# Side-chain swaps in a minibinder against an acyltransferase

A tryptophan, with its broad double ring, stands out among the loop residues of the acyltransferase surface considered here. This enzyme is our target, and the binder is a helical protein of 64 residues.

Target sequence: MKVGKNTVLPKMHVTWPHQVSIGNKCILEHNISFKFDGIQKPGPSITIGDNAFIGSGCEFNIRKAIHIGNDALIASGCKFIDHDHGYKLGSAIRVQHGVEAEITLGNDVWLGCNVVVLKGVTIGNGGIVAAGAVVTKSIPENEVWGGIPARKLSGRK

Starting binder: SSEADRIVSYEEIAAYFDEAAGSSEALRALRATMRARMFKDVEKLRAALKEFKRLLKKYRKEQQ

The two are predicted to dock like this:
């Protein structure tokens, strides 16, 4: 696992350390899980830039990739899931391969507590997501979104 | 630290989010306040919170 200067890590769950890269001056709280469950490849597939804060209990459940820029504020309990499952009859859903699409968060992104970000989402620079939202579509830079599913909130100026 | 909690709690920041939701400028200042709070940087926290409150007051006046 690649870790930048002045980043101190708590004990955490990491399935494949070579898949994780964390930049300089980051703060990660307890009980964070970096789960890479994709086909074994050279890393990293889970990347976090500089000056990020990742709150307790966040889970990165990744088969393809997630890339997070600099200065991210990710509050506690956020979940990132870049895949789904097939549901054809004749075999259990959990073993069916679904669509994988990477997640990208730009610089200065702020996620409130308990935000879920789904496959293929890009959150542009300066994007803000209200607590409890489920993000199913990409968010343009500097916009504020919330709800289930997340939608643009009024007053974005 | 308990000093950062006395200046502003996470619950207070969450409430401020709802009050400032209509102002991108105020929300960016609140983000800076949240960052200072999470990093337990008391001097930056005091300054960021002061700037946020100024912008929130400005936003409220604009809504008259």

All structures and binding effects below are computed predictions, not experimental measurements. Each mutant carries one swap and is compared with the current lead, which at first is the starting binder.

## M34V

Met34 sits in the binder's third helix. The starting design has no reliable pose, so its contacts are unknown. Which way does M34V shift affinity?

Downward; predicted affinity drops. The mutant cannot be placed reliably either, though valine's branched side chain may suit a helix poorly.

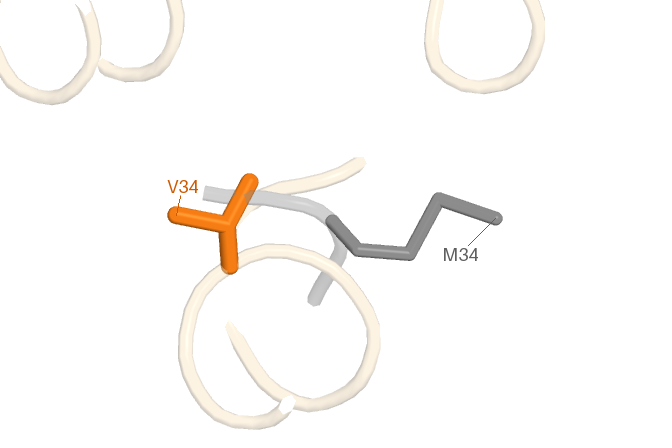
M34V, with the old binder laid onto the new pose, the old side chain gray and the new one orange; target residues, blue in close-ups, are too distant to appear. Dashes in these pictures mark polar contacts in a single prediction; some don't hold up in repeat predictions, and the text doesn't count them.

## L30V

The binder's Leu30 lies one turn earlier, also without known partners. What does L30V do to complex formation?

Complex formation is predicted to be disfavoured. The pose remains uncertain, so shorter reach or weaker helix preference is only a guess at the cause.

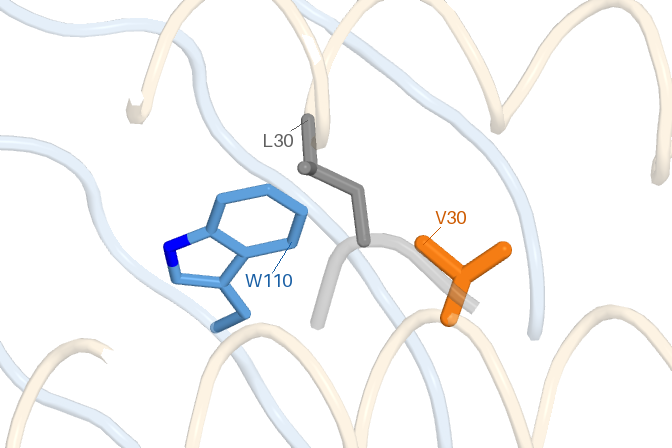
L30V beside the target's Trp110.

## R31F

Next door is the binder's Arg31, its contacts equally unknown. Would R31F, trading charge for an aromatic ring, make binding worse or better?

Worse, by prediction. There is still no dependable pose to explain why, and the starting binder remains the current lead.

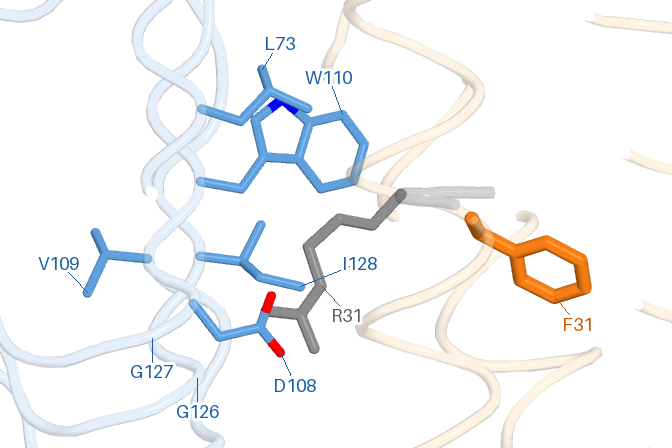
R31F with target residues including Leu73, Asp108 and Trp110.

## Y10E

Tyr10, in the binder's second helix, has no assignable contacts either. What is Y10E likely to do to binding?

Enhance it greatly, the prediction says, and this mutant becomes the current lead. The binder now has a defined pose, yet Glu10 only grazes the target's Ala75 and Cys113. Such light contact does not explain so large a gain, though shedding a bulky ring may let the helix settle.

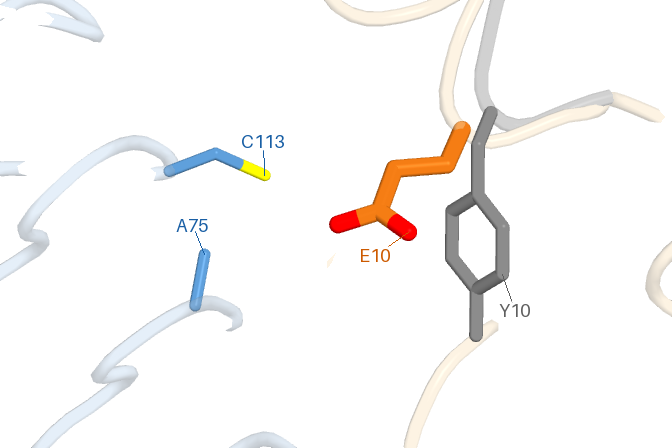
Y10E near the target's Ala75 and Cys113.

## M34E

In the current lead, the binder's Met34 rests against the target's Leu73 and Trp110. Would M34E disrupt binding?

No, it enhances predicted binding, and the swap is kept alongside Y10E. Glu34 still lies against Trp110, while the binder's Arg35 gains a salt bridge to the target's Asp108 and its Met38 reaches the target's Ala75. The benefit may come from these neighbours seating better.

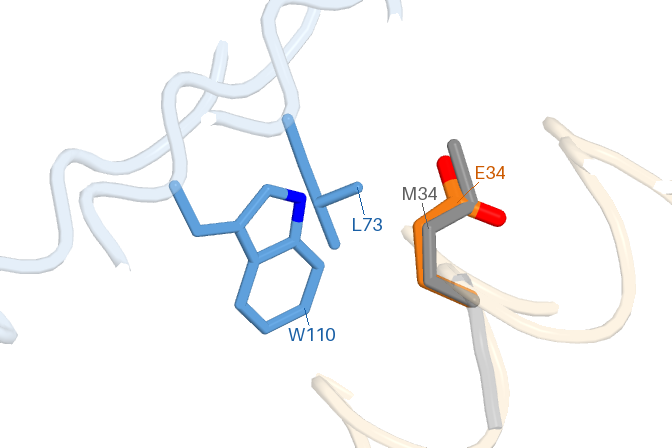
M34E with the target's Leu73 and Trp110.

## A21M

Ala21, in the binder's second helix, just brushes the target's Ser154. In which direction does A21M move affinity?

Neither; modelled affinity is about the same. Met21 reaches Leu153 on a target strand, but that contact apparently adds little, and alanine stays.

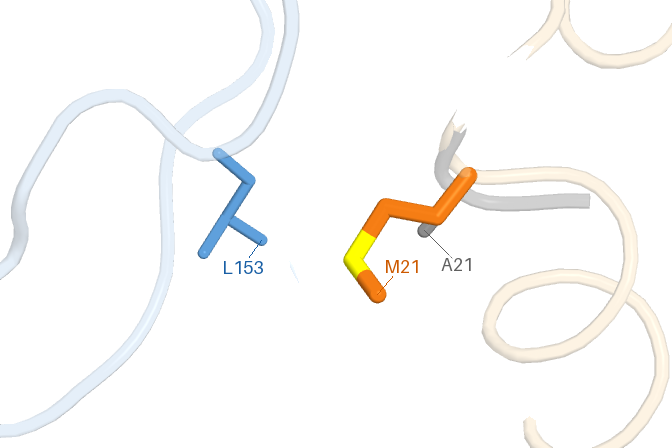
A21M beside the target's Leu153.

## F39E

Phe39, in the binder's third helix, nestles against the target's Ile27 and Phe53. How does F39E affect complex formation?

It is predicted to be strongly disfavoured. Glu39 scarcely reaches Ile27, the binder's Ile13 leaves the target's Trp110, and its Arg31 loses a hydrogen bond to the backbone of the target's Gly126. A carboxylate is probably a poor cover for this oily patch.

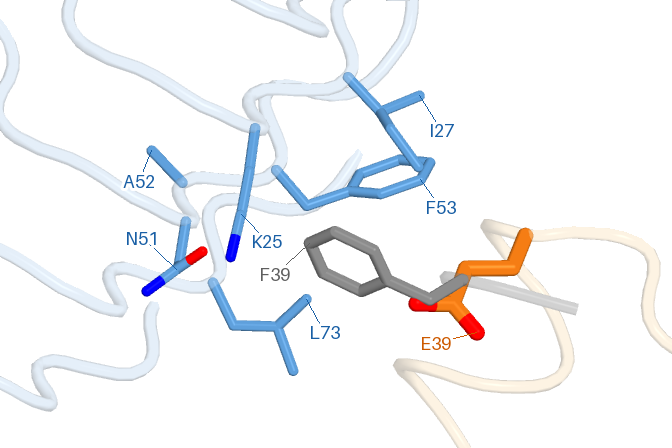
F39E with target residues including Ile27 and Phe53.

## M38F

The binder's neighbouring Met38 fits among the target's Phe53, Leu73 and Ala75. Would M38F, another hydrophobic choice, make for worse binding or better?

Far worse in the prediction, with no reliable pose left. A flexible methionine may follow contours that a rigid ring cannot.

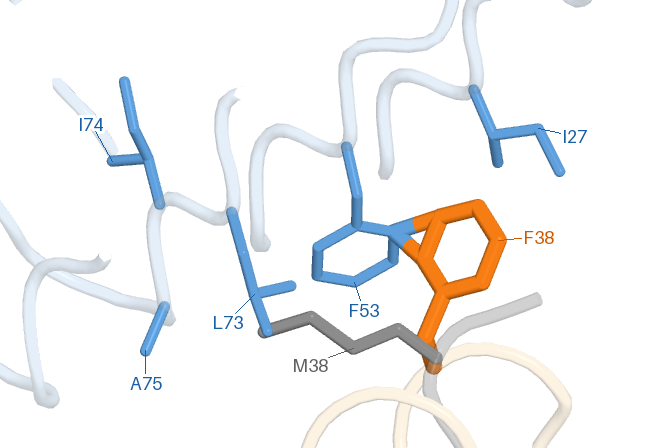
M38F with target residues including Phe53, Leu73 and Ala75.

## R35L

Arg35, on the binder's third helix, hydrogen-bonds to the target backbone at Asn51 and Asp71. It also leans on the target's Asp71 and Leu73 and forms the salt bridge with Asp108. What is R35L likely to do to binding?

It is expected to diminish it sharply. The binder can no longer be placed with confidence, plausibly because leucine supplies neither the charge nor the side-chain hydrogen bonds.

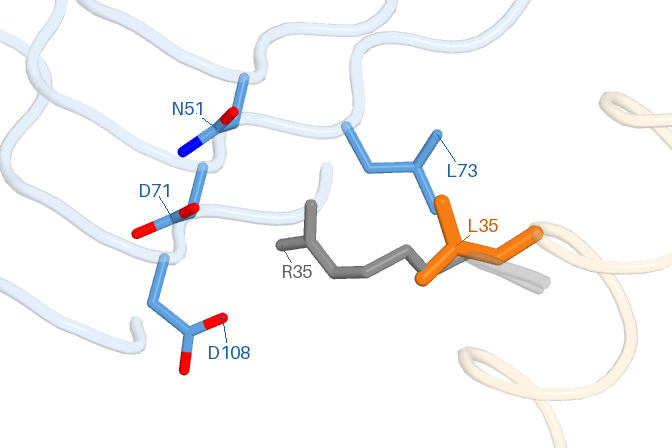
R35L with the target's Asn51, Asp71, Leu73 and Asp108.

## A21F

The binder's Ala21 still makes only glancing contact with the target's Ser154. Would A21F disrupt binding?

Yes, predicted binding suffers badly. Phe21 finds no steady partner and the pose shifts. The binder's Glu10, Ile13 and Arg31 lose their respective contacts with the target's Cys113, Trp110 and Asp108 backbone. Since methionine is tolerated here, the trouble may be the ring's width and rigidity.

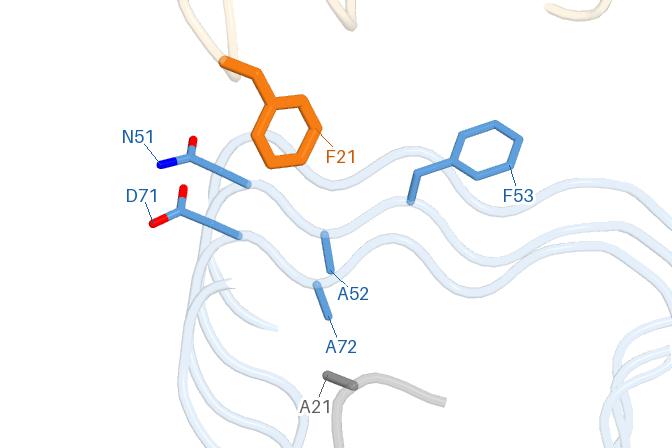
A21F, with the old binder laid onto the new pose, near target residues including Asn51, Phe53 and Asp71.

## F39Q

Return to the binder's Phe39, lying against the target's Ile27 and Phe53. Which way does F39Q, polar but uncharged, shift affinity?

Steeply downward, by prediction, and the pose becomes uncertain. Glutamine and glutamate both fare poorly, which suggests that lost hydrophobic packing matters more than added charge.

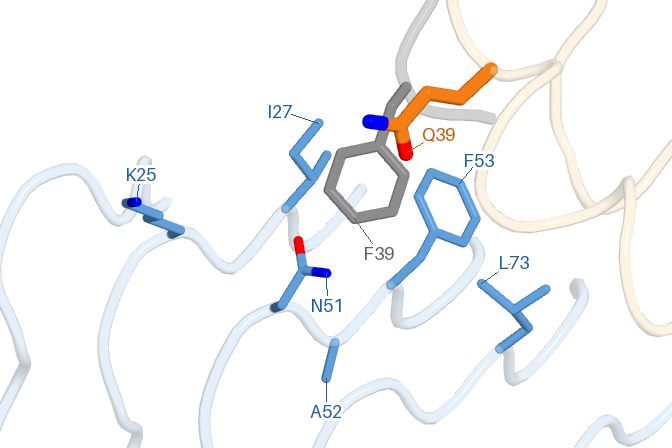
F39Q laid onto the earlier design's pose, with target residues including Ile27 and Phe53.

## R31K

The binder's Arg31 lies along the target's Trp110 and hydrogen-bonds to the target backbone at Asp108 and Gly126. What does R31K mean for complex formation?

Complex formation is predicted to be favoured, and this mutant becomes the current lead. Lys31 gives up Gly126 but keeps the other two contacts, adding a salt bridge to Asp108 and packing against the target's Leu73. Elsewhere, the binder's Glu10 gains a hydrogen bond to the backbone of the target's Ser76, while its Arg35 loses the Asn51 bond and the Asp71 packing. The shorter lysine may place its charge better beside the aspartate.

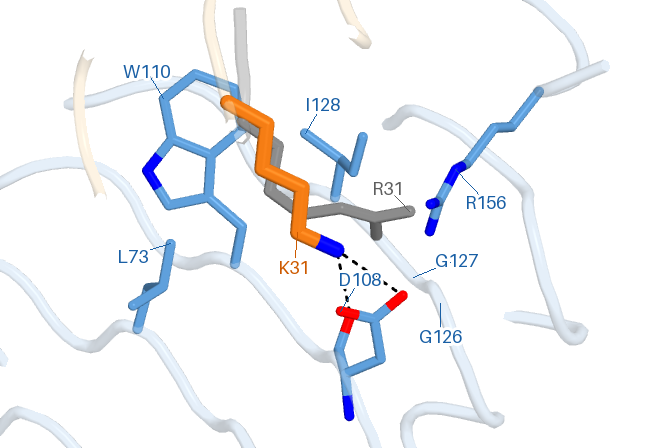
R31K with target residues including Leu73, Asp108, Trp110 and Gly126.

## E10F

The binder's Glu10 now sits against the target's Ser76 and Cys113, hydrogen-bonding to the serine's backbone and side chain. Would E10F make binding worse or better?

Much worse, as modelled, and no trustworthy pose remains. Phenylalanine cannot make those bonds and, like the original tyrosine, may be too bulky here.

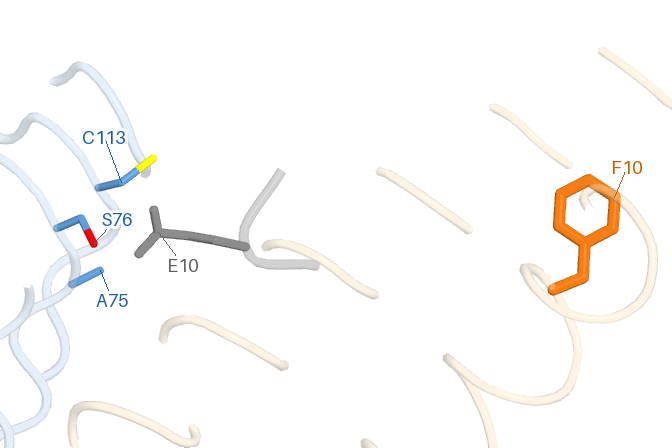
E10F laid onto the earlier design's pose, with the target's Ala75, Ser76 and Cys113.

## F17M

Phe17, in the binder's second helix, covers the target's Trp110, Ile128, Ala130 and Val144. What is F17M likely to do to binding?

Little or nothing, according to the prediction. Met17 touches the target's Trp110 and Gly112, so a flexible hydrophobic chain against the tryptophan may be enough. The current lead keeps phenylalanine.

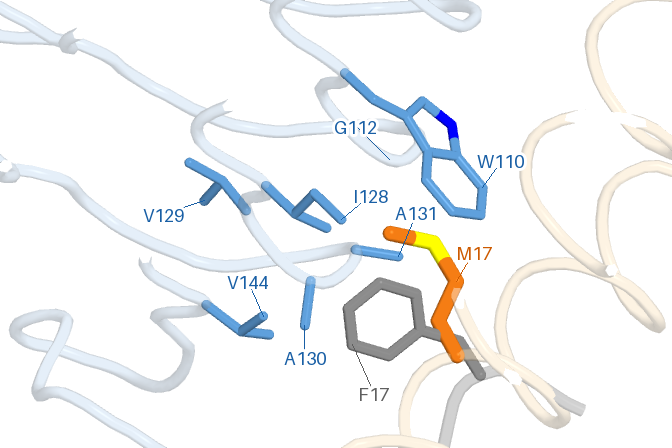
F17M with target residues including Trp110, Gly112, Ile128 and Val144.

## E10N

Consider again the binder's Glu10, hydrogen-bonded to the target's Ser76. Would E10N, which keeps the position polar, disrupt binding?

Yes, the predicted disruption is severe. Asn10 merely skims the target's Cys113, and the binder's Arg35 loses its salt bridge to the target's Asp108. Asparagine probably lacks the reach or the charge to hold the serine.

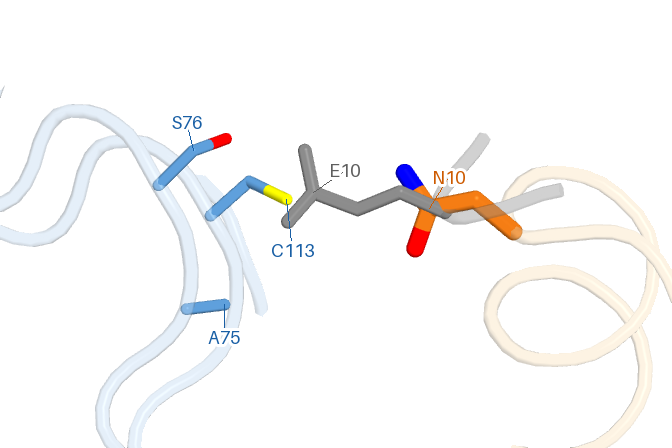
E10N with the target's Ala75, Ser76 and Cys113.

## L30E

In the current lead, the binder's Leu30 presses on the target's Trp110. Where does L30E send affinity?

Far downward; computed affinity falls and the pose is no longer dependable. Taken with the valine result, this suggests a need for a hydrophobic side chain long enough to meet the ring.

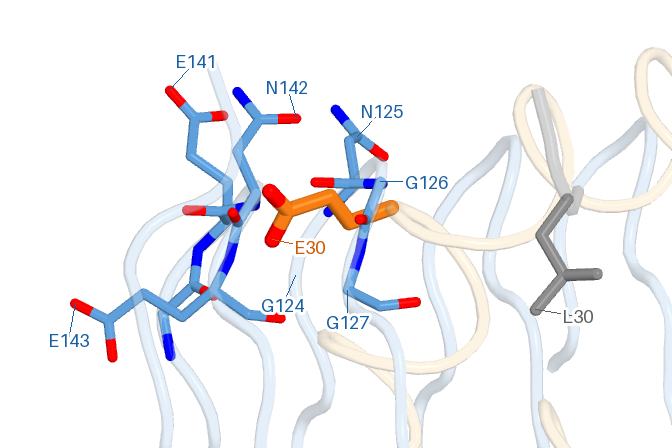
L30E laid onto the earlier design's pose, with target residues including Asn125, Gly126 and Glu141.

## E34V

The binder's Glu34 also rests against the target's Trp110. How does E34V affect complex formation?

It is predicted to be disfavoured, so glutamate stays. Val34 still touches Trp110, but the binder's Ile13 loses that ring and its Glu10 loses the bond to the target's Ser76 backbone. Valine ranks below both methionine and glutamate here, perhaps because its branching unsettles the helix.

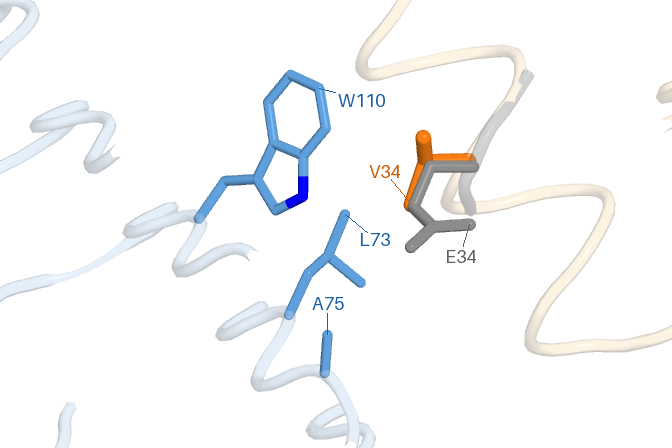
E34V with the target's Leu73, Ala75 and Trp110.

## Y10E, R31K and M34E together

The best design in the series carries these three swaps. It ranks far above the start in predicted binding, and its modelled interface is confident.

Final binder: SSEADRIVSEEEIAAYFDEAAGSSEALRALKATERARMFKDVEKLRAALKEFKRLLKKYRKEQQ

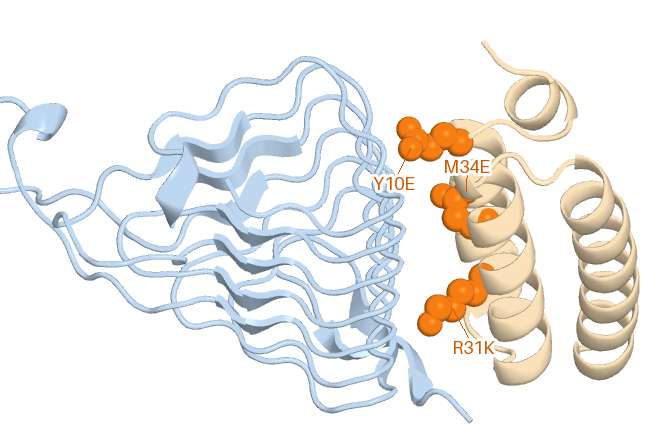
The whole final complex, with the target pale blue, the binder pale orange and side chains that differ from the start as orange spheres.

## What this target wants from a binder

The predictions favour a binder that surrounds the target's Trp110, here with Ile13, Phe17, Leu30, Lys31 and Glu34. Position 17 accepts phenylalanine or methionine, 30 prefers leucine, and 34 does best with glutamate. The binder's Ile13 is never varied, nor is its Leu27, which touches the target's Val144.

On the target's hydrophobic patch of Ile27, Phe53, Leu73 and Ala75, they favour flexible methionine at binder position 38 and phenylalanine at 39. The preferred polar anchors are the binder's Lys31 and Arg35, paired with the target's Asp108, and its Glu10, reaching the target's Ser76. The binder's Ala21 hydrogen-bonds through its backbone to the target's Ser154 and can stay small.

In the binder, the predictions argue against aromatic rings at 10, 21, 31 and 38, valine at 30 or 34, asparagine at 10, leucine at 35, and polar replacements for Leu30 or Phe39.